# Reshaping a nanobody interface against a HicA family toxin

The target, a HicA family toxin from a type II toxin-antitoxin system, has the sequence: MQLRNVLKELQKQGLQIISSHKGFSRHVIEVAGKAPAHLPVLTETKNGQTRQVRPAKLHGQIIIFIER

The starting binder, a 126-residue nanobody, has the sequence: EVQLVESGGGLVQPGGSLRLSCAASGRPISRYDIAWFRQAPGQEREFVAGILPVGDTTLYADSVRGRFTNSRDNSKNTLYLQMNSLRAEDTAVYYCAADGDGDVEDLASTEDFAYWGQGTLVTVSS

Folding the sequences together gives this model.
Amino acid sequence: MQLRNVLKELQKQGLQIISSHKGFSRHVIEVAGKAPAHLPVLTETKNGQTRQVRPAKLHGQIIIFIER
Amino acid sequence: EVQLVESGGGLVQPGGSLRLSCAASGRPISRYDIAWFRQAPGQEREFVAGILPVGDTTLYADSVRGRFTNSRDNSKNTLYLQMNSLRAEDTAVYYCAADGDGDVEDLASTEDFAYWGQGTLVTVSS
């Protein structure tokens, strides 16, 4: 299944899966670990709280790299 | 397919506020990534703010952090950008964009977005 393959690929890259939540058609997967350097740092706002993240897409799923 | 129409642009003084709207038709905006980009004269389009398809999680470029608020109203199929504390460097054409089925690593890249509005001009000037 697409999610399972994405999780395996992330784990093979040495990333730690923190959470996975499904939206309508795709998952948002939070990972801890080193993000690819070319990804821009954006500010995530959720429920009035902010943090810095590097968002990406892998095989149609959204990957949120939590750095710092 | 989705069609996007921006509105709300205009002339505003530094420190002022504007609210942009992006009306979508064809598909519910709740089902895909939707974002605001902007393009100043002589520059490439740059990511401003986005909303993920899960919850009301929003993403902002560092240049607008704390000043702009991105939100959506799914019942009106409309995305909003509330712009406060405007600066001269915010002068640009603002575009609404919706993702495609592309396999692009950078979620904030224009290459991740297949559907674009025609843009609305925001001028911040004394």

The site spans several target strands and their neighboring loops. On the target, T43 and T45 offer backbone hydrogen bonds, V28, P55, I62 and I64 provide nonpolar surface, and R26 and K57 carry positive charge. The nanobody's CDR2 and adjacent framework lie along target residues 42 to 45, CDR1 touches target F24, and an acidic CDR3 reaches target H38 and K57. Numbering is sequential along each chain and follows no antibody scheme.

All structures and outcomes here are computed predictions, and none comes from an experiment.

## Trial 1: Position 105

Replacing E with D at position 105, in CDR3, is predicted to boost binding. Both residues hydrogen bond to target H38 and pair backbone to backbone with target K57, but the aspartate also packs against H38. Being one methylene shorter, it probably holds the histidine more snugly, with less flexibility to give up. D105 is carried forward.

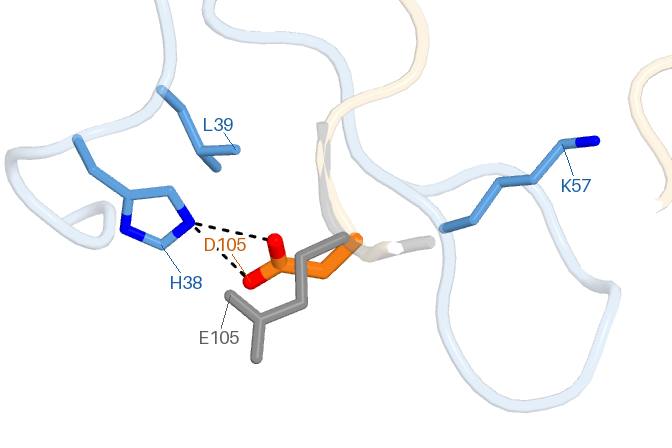
E to D at position 105 beside target H38, L39 and K57, with the old side chain in gray, the new one in orange and target residues in blue. Each close-up shows one of several predicted models, with close polar atoms joined by dashes; a bond that most other predictions lack is treated as absent in the text.

## Trial 2: Position 104

V to G at position 104 is computed to be unfavorable. Either residue only grazes target K57, while nearby binder L107 trades its contact with target A56 for one with K57. Since the valine does so little directly, glycine may cost something by loosening CDR3. V104 stays.

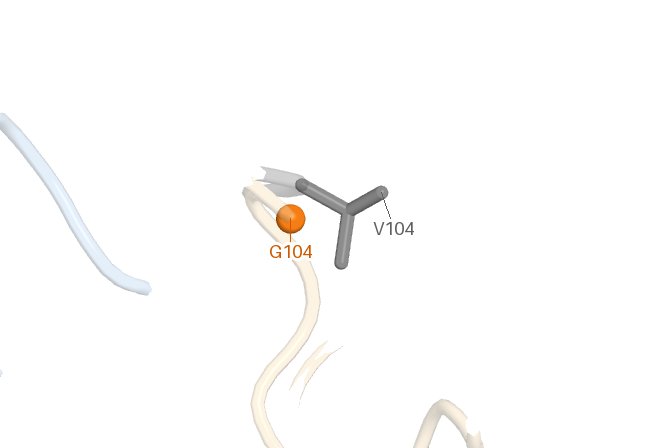
V to G at position 104, with no target residue near enough to draw.

## Trial 3: Positions 31, 52 and 112

Together, R to W at position 31, L to F at position 52 and D to E at position 112 give a large predicted loss. In the best design so far, R31 rests on target F24, L52 meets target I62, and D112 forms a salt bridge with target K57. The variant cannot be placed reliably on the target, so there are no new contacts to explain the loss, and it is dropped.

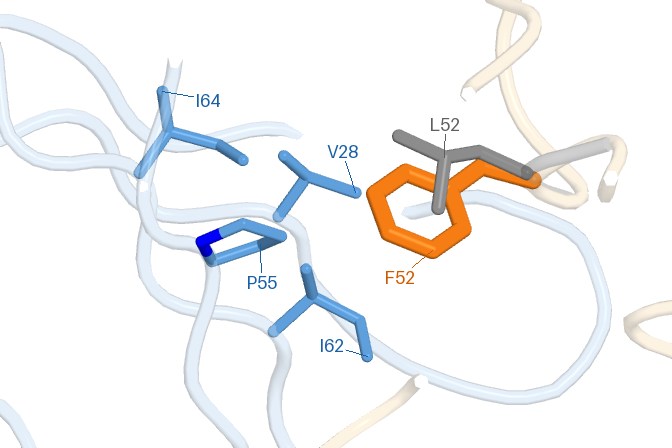
L to F at position 52, with target V28, P55, I62 and I64.

## Trial 4: Positions 107, 108 and 112

L to I at position 107, A to D at position 108 and D to T at position 112 are predicted to diminish binding sharply. Beforehand, L107 lies against target P55, A56 and I62, A108 skims target P40 and L42, and D112 pairs with target K57. No trustworthy pose emerges afterward. A carboxylate beside nonpolar residues, or altered branching at 107, could be responsible, but that is conjecture. None is kept.

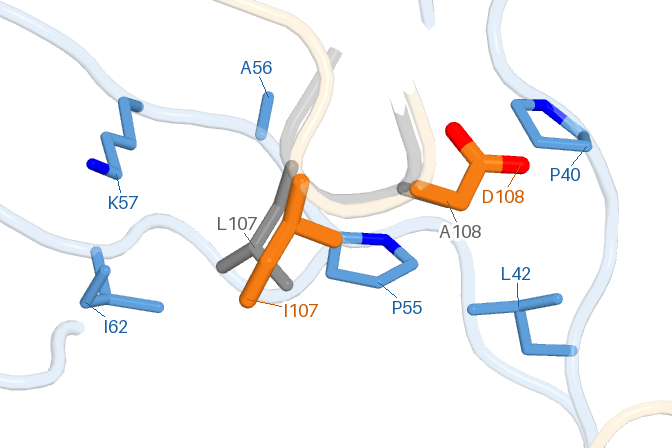
L to I at position 107 and A to D at position 108, with target P40, L42, P55, A56, K57 and I62.

## Trial 5: Position 59

The single replacement L to P at position 59 is computed to be strongly unfavorable. The leucine covers target L42, E44 and P55, and its neighbors, binder T58 and Y60, make backbone hydrogen bonds with target T45 and T43. With proline, the binding mode becomes uncertain. Its ring likely distorts this paired stretch of backbone as well as removing the leucine's packing, and L59 is retained.

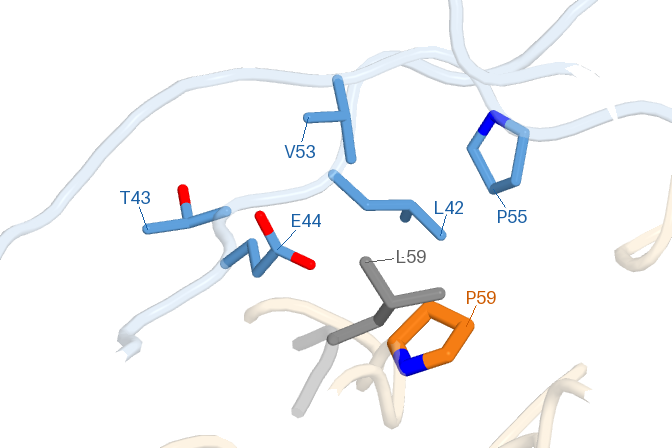
L to P at position 59, with target L42, T43, E44, V53 and P55.

## Trial 6: Positions 53, 57 and 112

Combining P to Y at position 53, T to E at position 57 and D to W at position 112 brings a large predicted loss. The original residues contact target I62, E44 and K57, respectively, and the variant has no dependable docking arrangement. A glutamate at 57 might be repelled by target E44, and the aromatics might not fit, though these possibilities cannot be separated. The set is discarded.

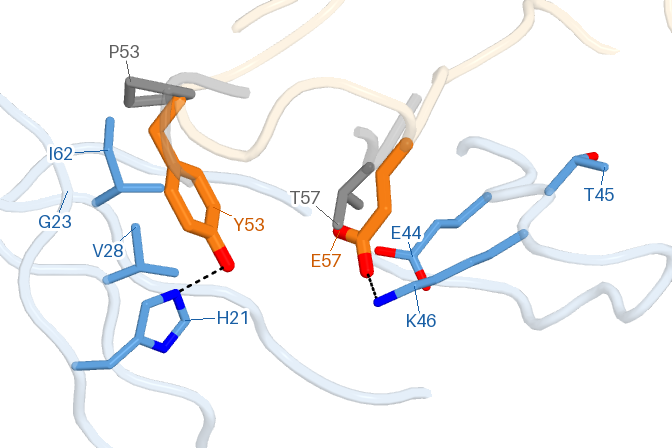
P to Y at position 53 and T to E at position 57, with target residues including V28, E44, K46 and I62.

## Trial 7: Positions 54, 101 and 105

V to Y at position 54, D to E at position 101 and D to T at position 105 are predicted to diminish binding greatly. Y54 keeps the valine's contact with target H21 but touches G23 in place of V28. T105 preserves the backbone bond to target K57 while losing both the hydrogen bond and the packing with H38. Position 101 makes no lasting contact either way, so the other two are likelier causes. All three are set aside.

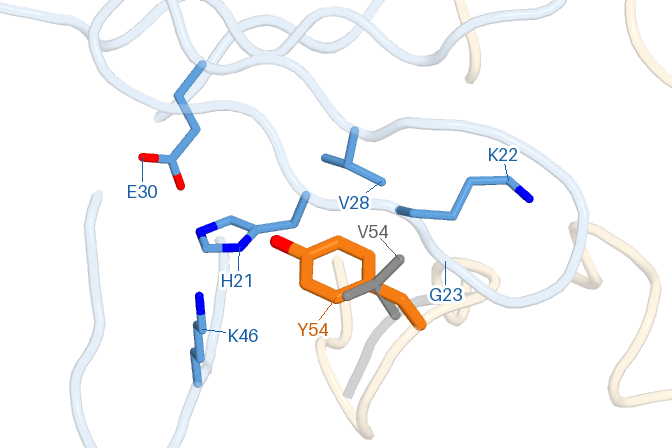
V to Y at position 54, with target residues including H21, K22, G23 and V28.

## Trial 8: Positions 33, 110 and 112

D to F at position 33, T to V at position 110 and D to A at position 112 produce a large predicted gain. Both aspartates give up salt bridges to target K57. F33 only brushes target R26 and I62, A112 scarcely reaches K57, and position 110 has no steady partner. Meanwhile, in CDR2, L52 adds packing on target V28 and I64, and V54 on target K22.

Binder D99 already pairs with target K57, so the extra acids may cost more in desolvation and mutual repulsion than they return, and their removal may let CDR2 settle closer. No single replacement can be credited, and all three are carried forward.

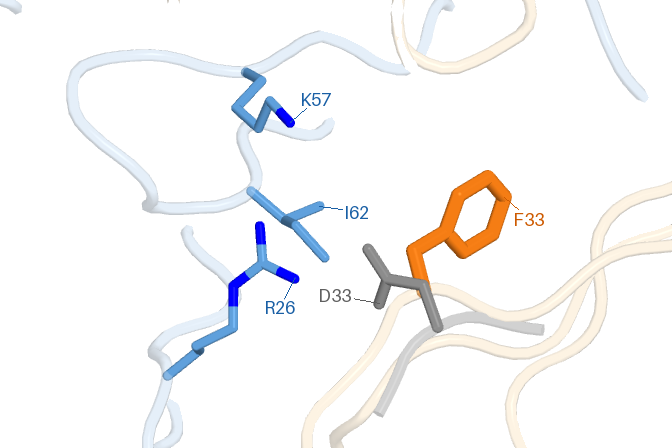
D to F at position 33, with target R26, K57 and I62.

## Trial 9: Positions 31, 103 and 104

R to I at position 31, D to T at position 103 and V to W at position 104 are computed to be unfavorable. I31 still rests on target F24, T103 loses a faint contact with target H59, and W104 engages target K57 no more than valine does. These small differences do not explain the result. The best design so far stands.

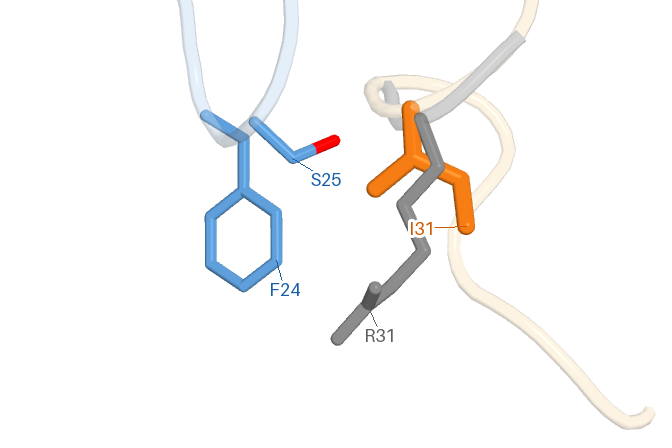
R to I at position 31, with target F24 and S25.

## Trial 10: Positions 52, 59 and 103

With L to F at position 52, L to V at position 59 and D to N at position 103, predicted binding is essentially unchanged. F52 keeps target I62 and I64 and exchanges V28 for P55, while binder P53 picks up V28. V59 covers the same target residues as leucine, N103 leaves target H59, and the backbone of binder R31 gains a hydrogen bond to target R26. Positions 52 and 59 appear to accept other hydrophobic shapes, but the replacements are not adopted.

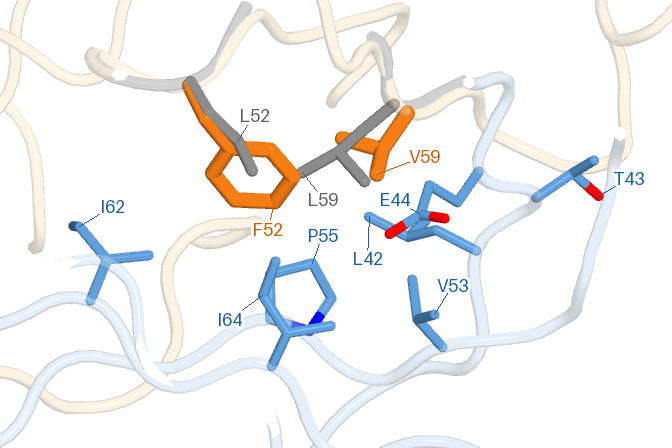
L to V at position 59 and L to F at position 52, with target residues including L42, E44, P55, I62 and I64.

## Trial 11: Positions 30, 34 and 101

S to N at position 30, I to M at position 34 and D to P at position 101 are computed to be favorable. None of the new side chains holds a steady target contact, and the light touch of S30 on target F24 disappears. Elsewhere, the backbone of binder G102 gains a hydrogen bond to target K57, while L59 loses target L42. An indirect effect on loop shape is plausible, although its source is not isolated. All three join the best design so far.

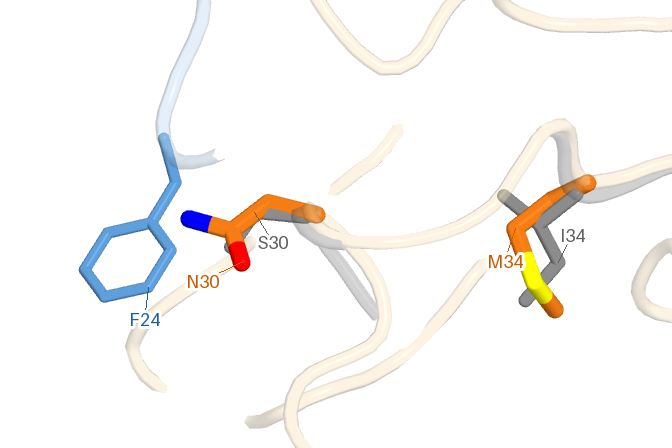
S to N at position 30 and I to M at position 34, with target F24.

## Trial 12: Position 114

A to D at position 114 is computed to be neutral. Neither residue engages the target consistently from this end of CDR3, which probably explains why the added charge matters so little. A114 remains.

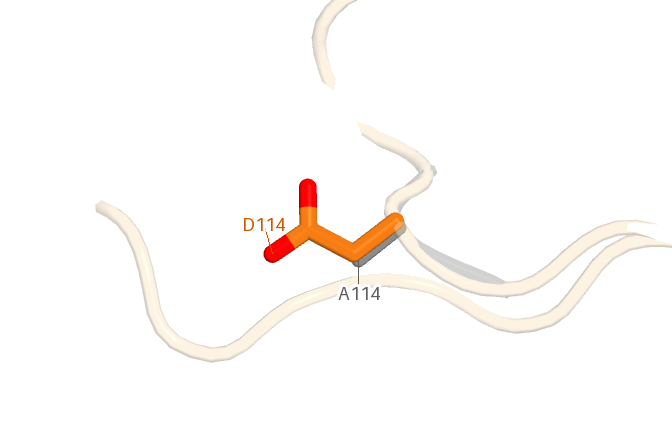
A to D at position 114, with no target residue within drawing range.

## Trial 13: Positions 101, 110 and 113

P to D at position 101, V to T at position 110 and F to Y at position 113 leave predicted binding about level. None of these CDR3 positions has a stable target contact before or after, although binder N30 now packs against target F24 and F33 against target I62. Two replacements restore starting residues, suggesting that P101 and V110 are not essential to the earlier gains. The best design so far keeps P101, V110 and F113.

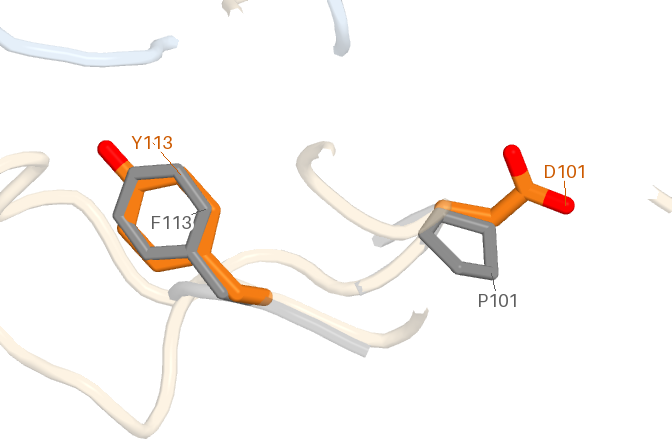
P to D at position 101 and F to Y at position 113, with no target residue close enough to show.

## Trial 14: Positions 57, 99 and 107

T to V at position 57, D to E at position 99 and L to T at position 107 yield a predicted loss. V57 keeps target E44 and adds K46, E99 preserves the salt bridges to target R26 and K57, and binder D103 gains a hydrogen bond to the backbone of target G60. T107, however, keeps only target A56 and K57, letting go of P55 and I62. That lost hydrophobic reach is the most plausible cause, and the set is not kept.

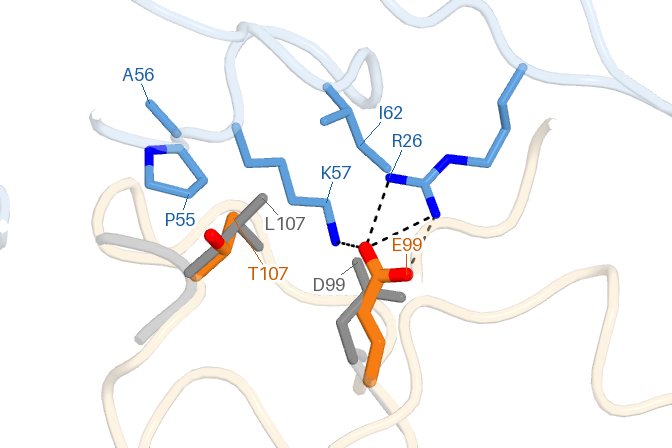
L to T at position 107 and D to E at position 99, with target R26, P55, A56, K57 and I62.

## Trial 15: Positions 32, 54 and 99

Y to D at position 32, V to H at position 54 and D to W at position 99 are computed to be highly unfavorable. W99 lies against target R26, K57, G60 and I62 but cannot make the aspartate's salt bridges. D32 forms a new one with target R26, though binder R31 now sits close to that like charge. H54 loses target K22 and V28, and binder L52 and L107 lose V28 and K57, respectively. Poorer charge pairing and looser packing probably both contribute. The variant is dropped.

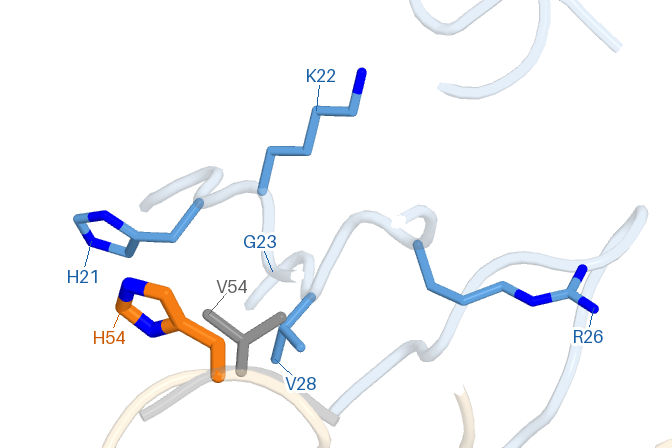
V to H at position 54, with target H21, K22, G23, R26 and V28.

## Trial 16: Positions 58, 100 and 106

T to N at position 58, G to E at position 100 and D to Y at position 106 are predicted to diminish binding. The backbone bonds from 58 to target T45 and from 100 to target K57 survive. Y106 keeps target L39 but shifts from P40 to H38, while binder D105 loses its packing on H38 and G102 its bond to K57. The bulkier residues may disturb CDR3 enough to outweigh packing gained by binder L59, Y60 and P101. None is retained.

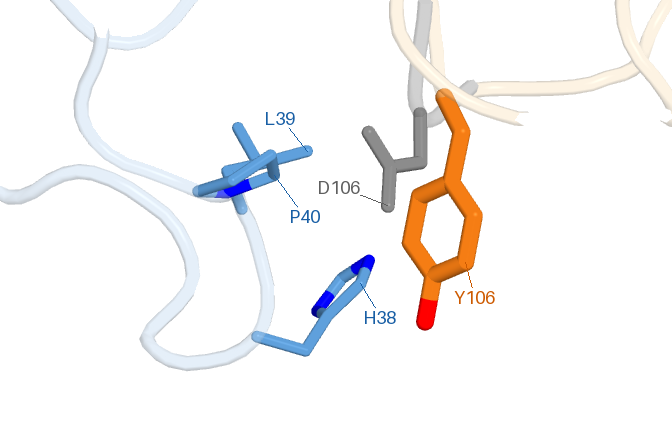
D to Y at position 106, with target H38, L39 and P40.

## Trial 17: Positions 31, 105 and 106

R to N at position 31, D to F at position 105 and D to R at position 106 amount to a predicted loss. N31 adds hydrogen bonds to target S25 and R26, and F105 spreads over target P36, L39, A56 and F65. Yet position 105 no longer holds target H38, and R106 loses target P40. The new contacts seem not to repay those losses, or the removal of two acids near a basic surface. The design stays as it is.

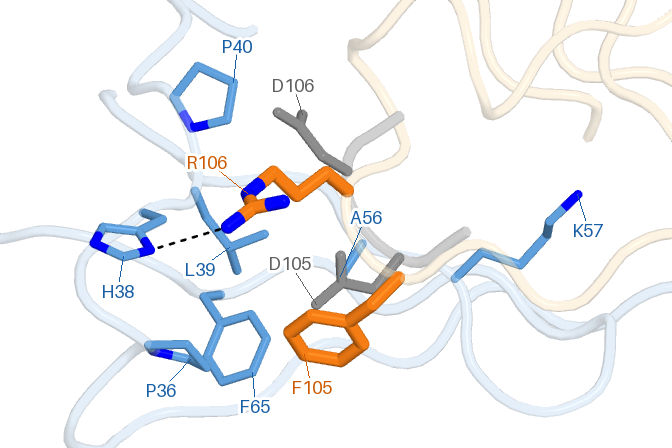
D to F at position 105 and D to R at position 106, with target residues including P36, H38, L39, P40 and F65.

## Trial 18: Positions 33, 100 and 112

F to Q at position 33, G to S at position 100 and A to D at position 112 are computed to be unfavorable. Q33 only skirts target R26 and I62, as phenylalanine does, and S100 keeps the backbone bond to target K57. D112 regains its salt bridge to K57, but binder G102 loses its bond to that lysine and L52 loses target I64. As in trial 8, packing at L52 seems to track the outcome better than extra salt bridges do. These replacements are left behind.

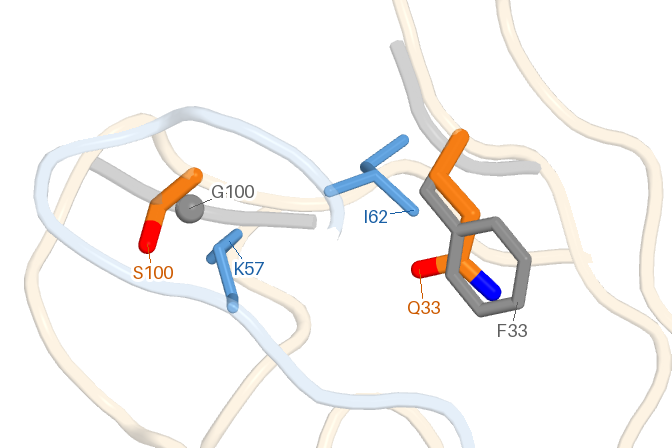
F to Q at position 33 and G to S at position 100, with target K57 and I62.

## Trial 19: Positions 29, 58 and 105

I to F at position 29, T to K at position 58 and D to L at position 105 are predicted to diminish binding. Position 29 has no steady target contact either way, and K58 maintains the backbone pairing with target T45. L105 keeps its backbone bond to target K57 but exchanges H38 for nonpolar contacts with target P36, L39 and A56. Losing H38 is the likeliest cause, consistent with threonine and phenylalanine here, although none of the three is tested alone. The set is not adopted.

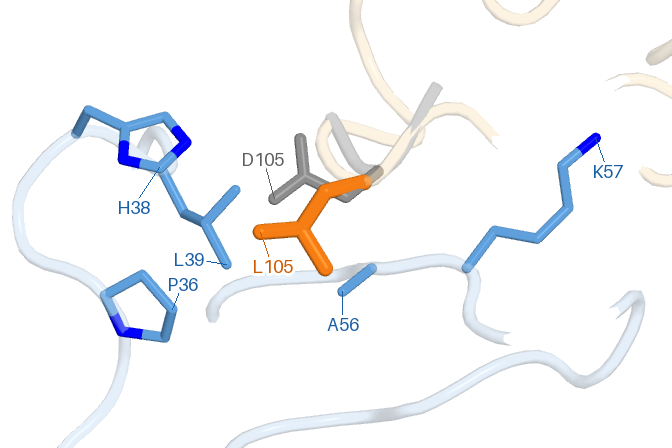
D to L at position 105, with target P36, H38, L39, A56 and K57.

## The best design and what the target favors

The best design overall comes from trial 11 and shows a large predicted gain over the start, with a confidently modelled interface. It carries D105 from trial 1, F33, V110 and A112 from trial 8, and N30, M34 and P101 from trial 11.

Its sequence is: EVQLVESGGGLVQPGGSLRLSCAASGRPINRYFMAWFRQAPGQEREFVAGILPVGDTTLYADSVRGRFTNSRDNSKNTLYLQMNSLRAEDTAVYYCAADGPGDVDDLASVEAFAYWGQGTLVTVSS

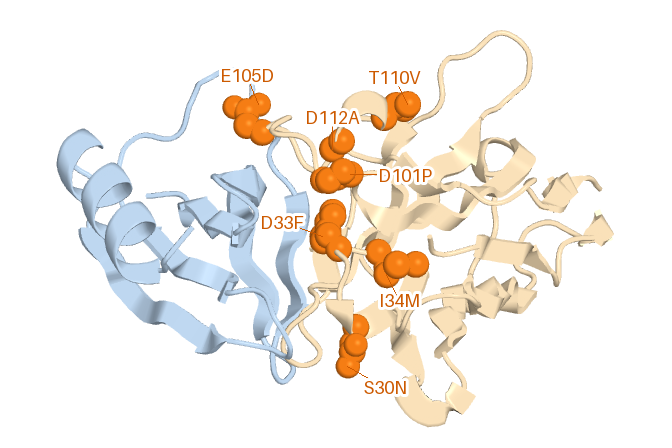
The whole final complex, with the target in pale blue, the binder in pale orange and side chains that differ from the start as orange spheres.

The predictions favor a binder that pairs its backbone at 58 and 60 with target T45 and T43, with an aliphatic residue between them at 59. They also favor hydrophobic cover for target V28, P55, I62 and I64, supplied by leucine or phenylalanine at 52, proline at 53, a compact valine at 54 and leucine at 107.

On the polar side, they favor a few well-placed acids. One at binder position 99 bridges target R26 and K57, and aspartate at 105, the only replacement with a predicted gain on its own, holds target H38. The CDR3 backbone at 100, 102 and 105 also hydrogen bonds to K57, and the favored combination does without further acids at 33 and 112.

The predictions argue most directly against proline at 59 and glycine at 104. Less certainly, because the replacements come in groups, they disfavor a small polar residue at 107, bulky rings at 54 or 99, and nonpolar packing at 105 gained at the expense of target H38.